Target, a bacterial glyoxalase: MMKIDHVAIIVDDPEAAAKWYIEKFGAELIYADSTWAFIEFENVKLAFVVKGQHPTHLAFETTQFAEDDRVKKHRDGSESVYRRDPWGNFYELIRYNE

Starting antibody Fv, numbered sequentially along each chain: VH: EVQLVESGGGLVQPGKSLKLSCEASGFSLSHIEMHWVRQAPGRGLESVAYIGEVADETKYADAVKGRFTVSRDNAKNLLFLQMNILKSEDTAMYYCARDIMNILYWGQGTMVTVSS VL: DIQMTQSPSSLPASLGDRVTINCQASQDIRDNLNWYQQKPGKAPKLLIYYAEFLEDGVPSRFSGSGSGRDSSFTISSLESEDIGSYYCQQAKSELVTFGPGTKLEIK

Predicted starting complex, target first:
């Protein structure tokens, strides 16, 4: 059984969206600027992104990628593979190496 | 509004250097893989350089290895291409492109002409 | 390096025709294939991503299919605004590569 690491949704004002969700539902602020923001609930993270930064997507935590995957490295040391489901929705497989 | 605007192109003599810039607006460059792609007049599209989210993760086409260097300044939302030892076959329109989920979205391009 | 081929290189067609362009990769790229349209003097424009999905704002007469090494791109009924060059592009590797292009012309 895999964990959902985060959900990313598109908003026009990520900083305002993060503040609204924290005030409304409670969450920990991880990061925010004018193009994206990231908050953490007890069980899942929620990302707010401007259109053009990233599309809406689900991210699933994994420990392994396929041998032929294009692996993208992030500044925090995590790694991702991007795919689509059969209905055209983007999803991310994310691996933490720390 | 999401934009990529290239600049720094022009006419330059063979053997000389030129530095291209790409200014991003409407999104943060700091989490985005970026590409330089060129197109010689009347020809197809050719990848030149790739830079990852981690700035030291770079890849180059064989034709430009050792001569071109891609770099970024995330604080200024700028991408660069340093082109050294220019040759006539480097004459092309140069595009920067943002890589979103393995998909390229393109700037307007800047023309580089290498001629004596 | 993943090499891309494209056929035909030049495609004269009449308005209303069904047009198909084929693309082939030198190795398995799954669905990591994008299609771009380029009009003269303009930057390339995304039409199809992940082999089959339309970018927002792209007319439904455009479609794509394929997986593995072989992909195709179709215009169901050619319109005059569809004149231009079409490129497939693999996104399996960091240094992406493009097909040589197909020049679509009205005959």

Every structure and binding outcome here was computed, and none was measured.

## Mutant 1: VH S30N and VH E33K

VH S30 grazed target R75, while VH E33 formed salt bridges with target R70 and K72. With these replacements, binding was expected to fall far below that of the template, the best design so far and here still the starting Fv. The mutant could not be placed reliably on the target. Lysine facing basic residues was a plausible cause, though it was not tested alone.

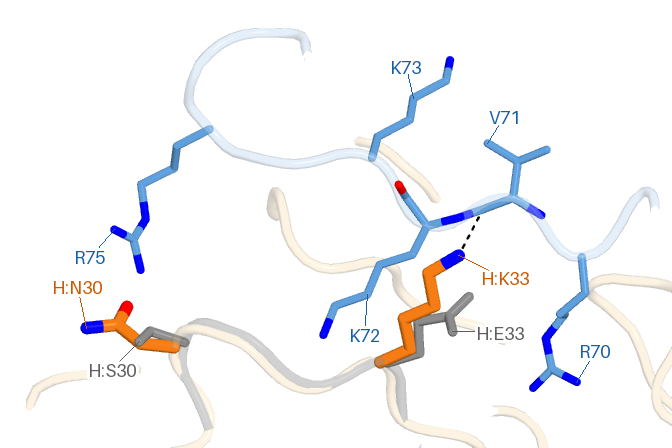
VH E33K and S30N near target R70, K72 and R75, with old side chains gray, new ones orange and target residues blue. Throughout, dashed lines are the polar contacts of just the one model drawn; the text goes by what most predictions agree on, which may be fewer bonds.

## Mutant 2: VH E33L and VL D31G

VH E33 paired with target R70 and K72, and VL D31 with target R84. Carrying both replacements, the Fv was predicted to bind far worse than the template. Leucine still lay against target K72, but glycine made no lasting contact, and VH D99 and N102 lost their bonds to that lysine. Removing acids from a basic surface probably explained the loss.

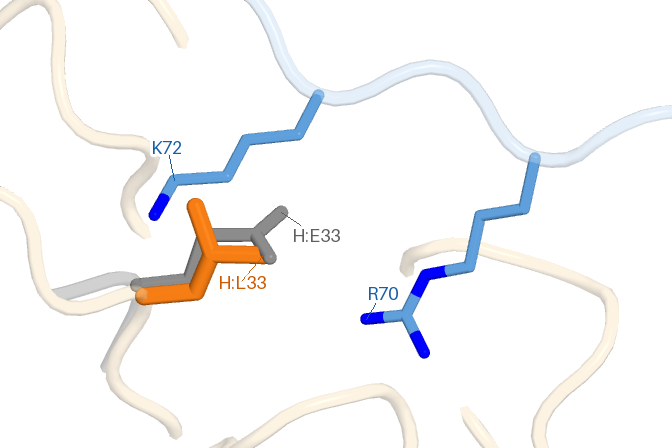
VH E33L beside target R70 and K72.

## Mutant 3: VH M101F and VL R30K

VH M101, in CDR-H3, sat among target H54, P55, H57, Y82 and F90. VL R30 bridged target D68 and D69, close to the like charge of target R83. The predicted consequence was strengthened binding, and this mutant became the template. Phenylalanine kept the same neighbors, its ring plausibly suiting that aromatic pocket. Lysine retained the bridge to target D68, and VH I100 gained contact with target H54.

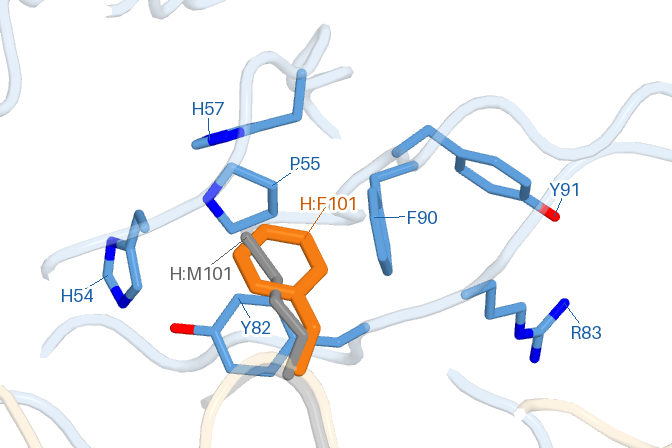
VH M101F among target H54, P55, H57, Y82 and F90.

## Mutant 4: VH S30K and VL N32Y

VH S30 only brushed target R75, and VL N32, in CDR-L1, had no stable partner. In the model, these replacements probably enhanced recognition, and both entered the template. Lysine bridged target D33 and hydrogen-bonded to target Y31, despite lying against positive R75. Tyrosine rested on target R70 and R83 and hydrogen-bonded to D69 and the R70 backbone. The longer side chains apparently reached unused surface.

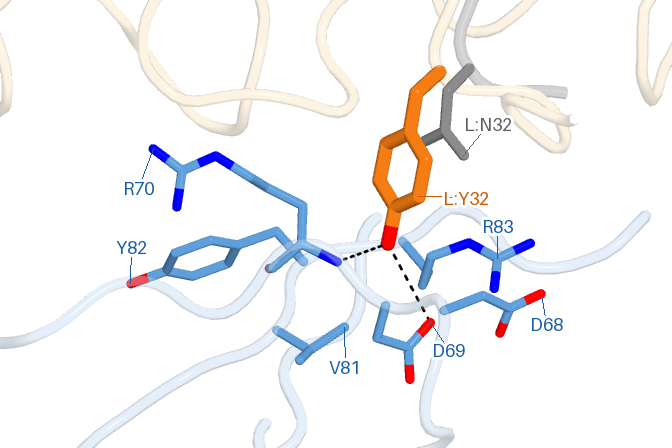
VL N32Y near target D69, R70 and R83.

## Mutant 5: VH D99E and VL Y49P

VH D99 bridged target K72, while framework residue VL Y49 hydrogen-bonded to target R84 and lay against it and F90. When both replacements went in, predicted affinity roughly held, and the template stayed. Glutamate bridged target R70 as well as K72, but VH E33 lost its own bridge to that arginine, and proline scarcely reached target R84. Gains and losses may have cancelled.

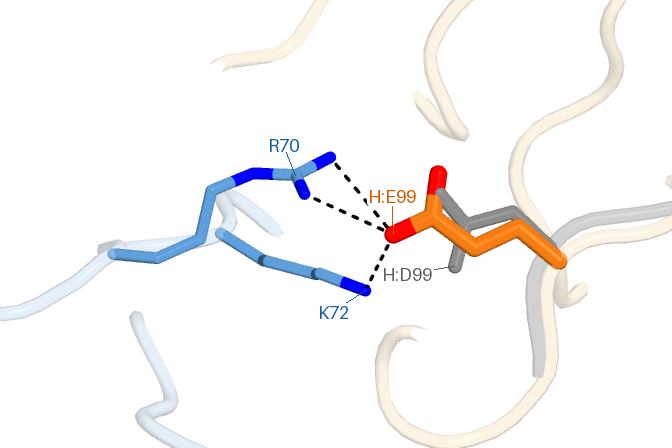
VH D99E beside target R70 and K72.

## Mutant 6: VH E57D, VL K30R and VL K92S

VH E57 bridged target K73, VL K30 bridged target D68 and D69, and VL K92 hydrogen-bonded to the target D68 backbone. For this mutant, binding was expected to decrease relative to the template. Arginine kept only the bridge to target D68, while aspartate and serine made glancing contacts. The shortened side chains probably lacked the necessary reach.

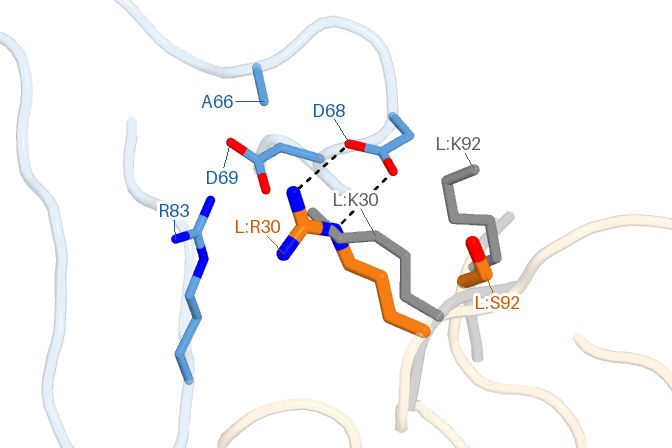
VL K30R and K92S near target D68, D69 and R83.

## Mutant 7: VH E57D, VL K30R and VL Y32E

VH E57 and VL K30 began with the same salt bridges, and VL Y32 engaged target D69, R70 and R83. Carrying these replacements, the Fv was predicted to bind worse than the template. Arginine preserved the bridges this time, but aspartate again hardly reached target K73, and glutamate merely skimmed target Y82. Losing the tyrosine probably contributed, although the replacements shared with mutant 6 could also have been responsible.

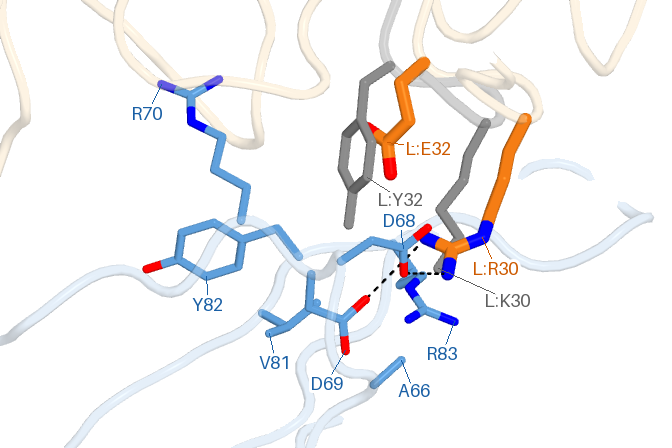
VL K30R and Y32E near target D68, D69, R70, Y82 and R83.

## Mutant 8: VH V54Q, VL Y49D and VL F53Y

VH V54, in CDR-H2, grazed target H74 and R75. VL Y49 contacted target R84 and F90, and VL F53 rested on target R84 and G88. The computed consequence was stronger binding, making this the new template.

Glutamine lay against target K73 and hydrogen-bonded to the H74 backbone, while aspartate formed a salt bridge with target R84. Tyrosine kept the old ring's contacts and added a hydrogen bond to the target D85 backbone. Any of these polar interactions could have helped.

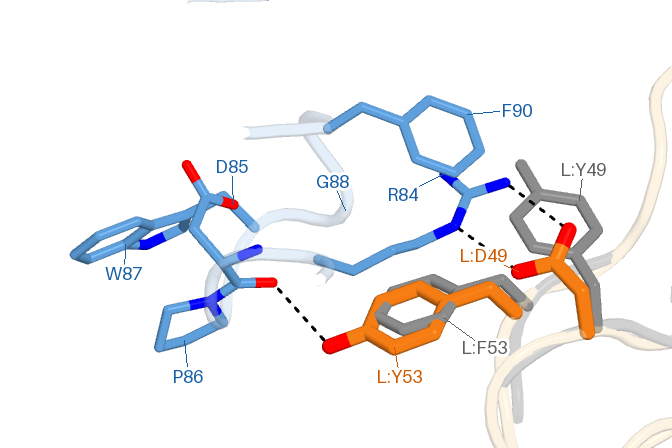
VL F53Y and Y49D near target R84, D85, G88 and F90.

## Mutant 9: VH R98H and VL Y53L

VH R98 hydrogen-bonded to the target backbone at G52, as VL Y53 did at D85. According to the model, the replacements probably impaired recognition relative to the template. Histidine hardly reached target G52, and leucine kept contact with target R84 and G88 but had no hydroxyl to offer. The missing backbone bonds were a likely cause.

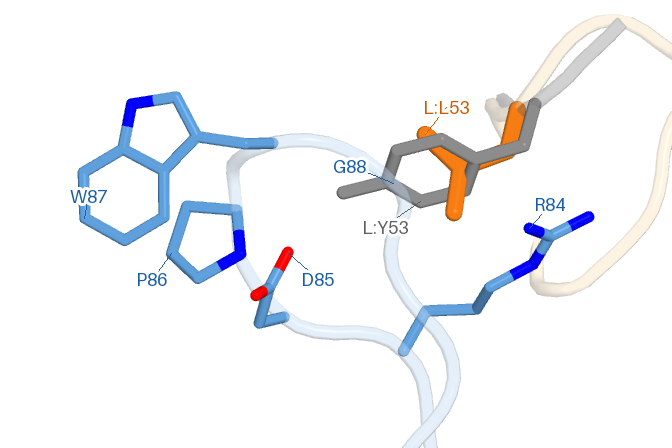
VL Y53L near target R84, D85 and G88.

## Mutant 10: VH Y50A and VH N102I

VH Y50 brushed target R70, and VH N102 hydrogen-bonded to target K72. When these replacements were put into the template, predicted affinity fell. Alanine had no consistent partner, and isoleucine only skimmed target R70 and K72. A hydrocarbon probably suited this charged patch less than an amide, though removing the tyrosine ring may also have mattered.

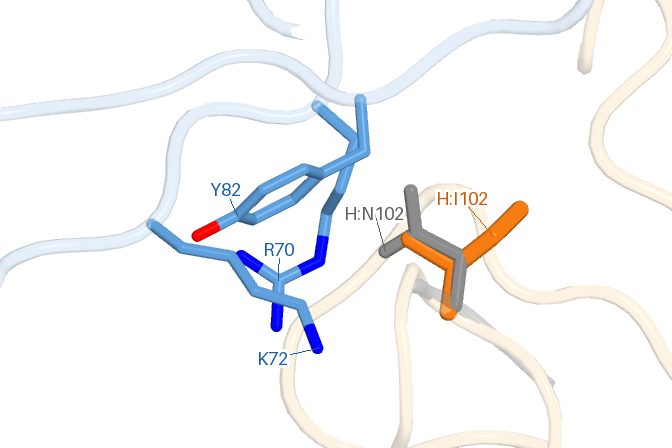
VH N102I near target R70, K72 and Y82.

## Mutant 11: VH F101N and VL E94L

VH F101 occupied the aromatic pocket, while VL E94 grazed target R70. With both replaced, binding was expected to drop far below the template's. Asparagine hydrogen-bonded to target H54 but lost contact with H57, and leucine settled against target R70. A small polar side chain probably could not make up for a buried ring.

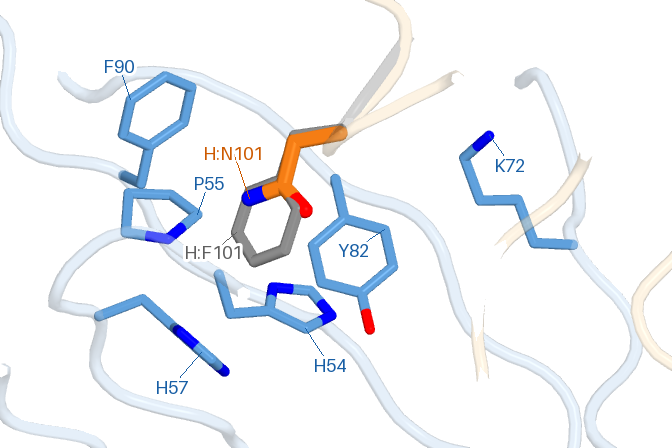
VH F101N among target H54, P55, H57, Y82 and F90.

## Mutant 12: VH Q54Y and VH I103L

VH Q54 contacted target K73 and the H74 backbone, and VH I103 lay against target F90. Carrying this pair, the Fv was predicted to bind much like the template, which was retained. Tyrosine leaned on target R75 instead, and leucine maintained the contact with target F90. Both positions seemed to allow alternative packing.

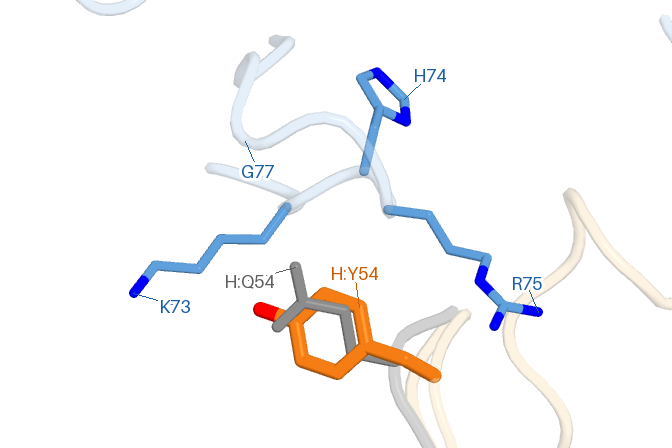
VH Q54Y near target K73, H74 and R75.

## Mutant 13: VH H31F and VH F101K

VH H31 rested on target W36, and VH F101 sat in the aromatic pocket. The modelled consequence was much weaker binding than the template's. The new phenylalanine touched target Y31 and W36, while lysine hydrogen-bonded to target H54 and lost H57. Placing a charge among those rings probably cost more than the added contacts returned.

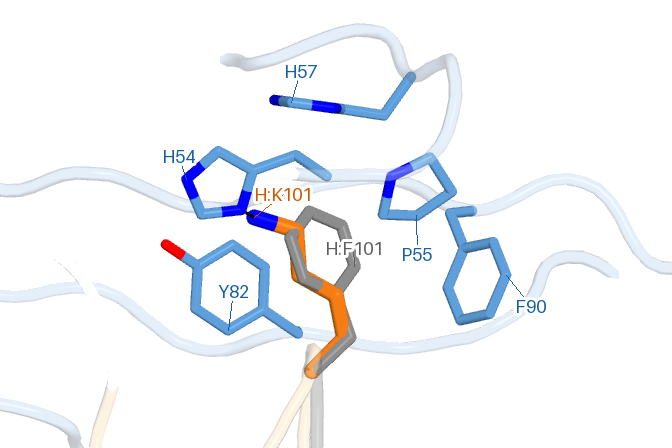
VH F101K among target H54, P55, H57, Y82 and F90.

## Mutant 14: VH E57I, VL Y50R and VL S93V

VH E57 now only grazed target K73, as VL S93 did target R70. VL Y50, in CDR-L2, lay across target Y82, R83, R84 and F90 and hydrogen-bonded to the Y82 backbone. By the model's account, recognition was probably far poorer than the template's. Arginine kept that bond but lost the packing and brought positive charge near target R83. This seemed the likeliest cause, since the other positions made little contact before or after.

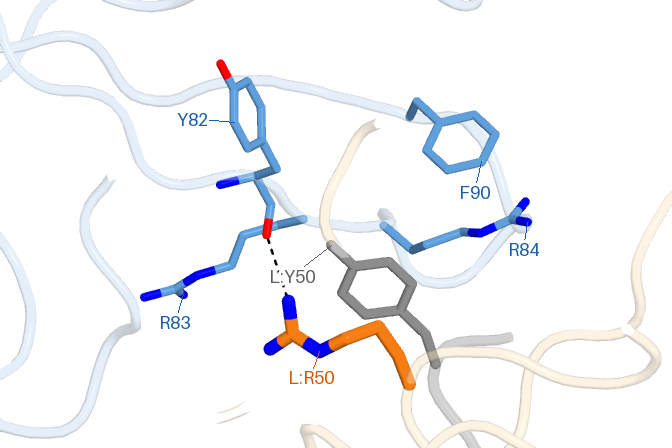
VL Y50R near target Y82, R83, R84 and F90.

## Mutant 15: VH F27Y and VL Y50W

VH F27 touched target Q53, and VL Y50 covered target Y82, R83, R84 and F90. When the template received these replacements, computed affinity fell. The new tyrosine added contact with target G52, but tryptophan lost target F90 and the Y82 backbone bond. Aromatic character alone appeared insufficient at VL position 50.

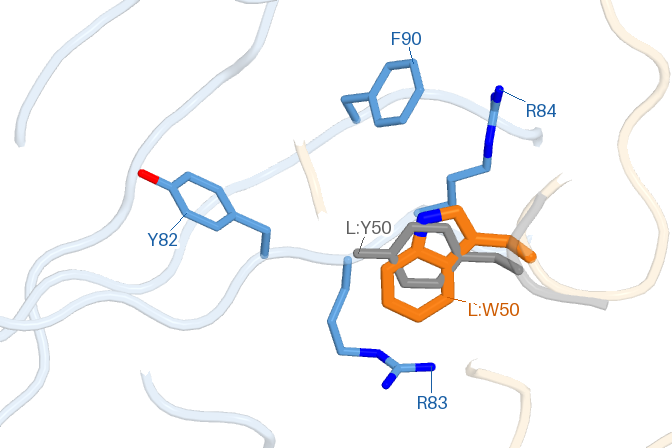
VL Y50W near target Y82, R83, R84 and F90.

## Mutant 16: VH F101H and VL D31N

VH F101 filled the aromatic pocket, and VL D31 now bridged target R83. For this pair, binding was expected to decrease sharply relative to the template. Histidine stayed in the pocket and hydrogen-bonded to target H54, whereas asparagine found no stable partner. VH K30 also lost its bridge to target D33. Both the more polar ring and the missing charge pairs may have contributed.

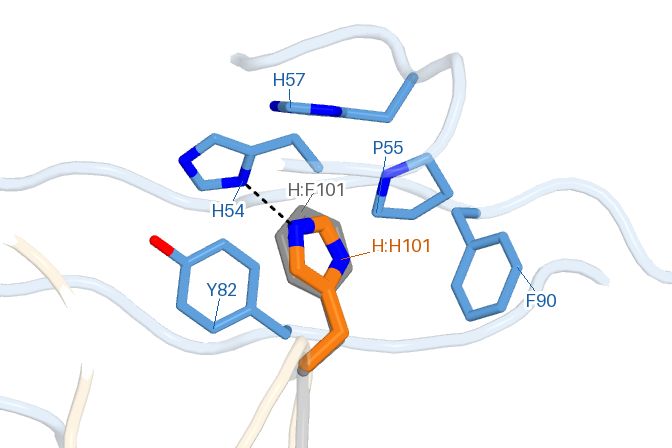
VH F101H among target H54, P55, H57, Y82 and F90.

## The resulting design

Mutant 8 was the best overall, with predicted binding far better than the starting Fv's. It carried VH S30K, V54Q and M101F, together with VL R30K, N32Y, Y49D and F53Y.

Final sequence: VH: EVQLVESGGGLVQPGKSLKLSCEASGFSLKHIEMHWVRQAPGRGLESVAYIGEQADETKYADAVKGRFTVSRDNAKNLLFLQMNILKSEDTAMYYCARDIFNILYWGQGTMVTVSS VL: DIQMTQSPSSLPASLGDRVTINCQASQDIKDYLNWYQQKPGKAPKLLIDYAEYLEDGVPSRFSGSGSGRDSSFTISSLESEDIGSYYCQQAKSELVTFGPGTKLEIK

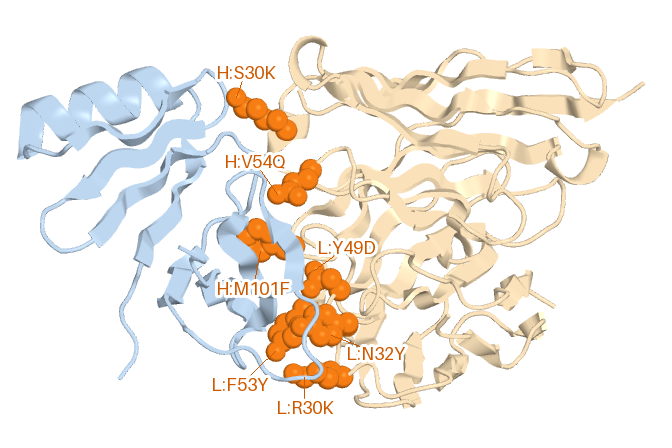
The final complex, with the target pale blue, the binder pale orange and side chains that differ from the start as orange spheres.

Because replacements always came in groups, each position's preference remained an inference. The predictions favored phenylalanine at VH 101, in the pocket of target H54, P55, H57, Y82 and F90, with an aliphatic residue at VH 103. They also favored tyrosines at VL 32, 50 and 53, each combining packing with a hydrogen bond to the target backbone.

Around these rings, the predictions favored complementary charge: acids at VH 33 and 99 facing target R70 and K72, acids at VL 31 and 49 facing target R83 and R84, and lysines at VH 30 and VL 30 facing target D33 and the D68–D69 pair, respectively. Hydrogen bonds from VH R98, VH N102 and VL K92 also seemed worth keeping. The predictions disfavored polar or charged residues at VH 101, arginine or tryptophan at VL 50, loss of the acids at VH 33 and VL 31, and side chains too short to reach their polar partners.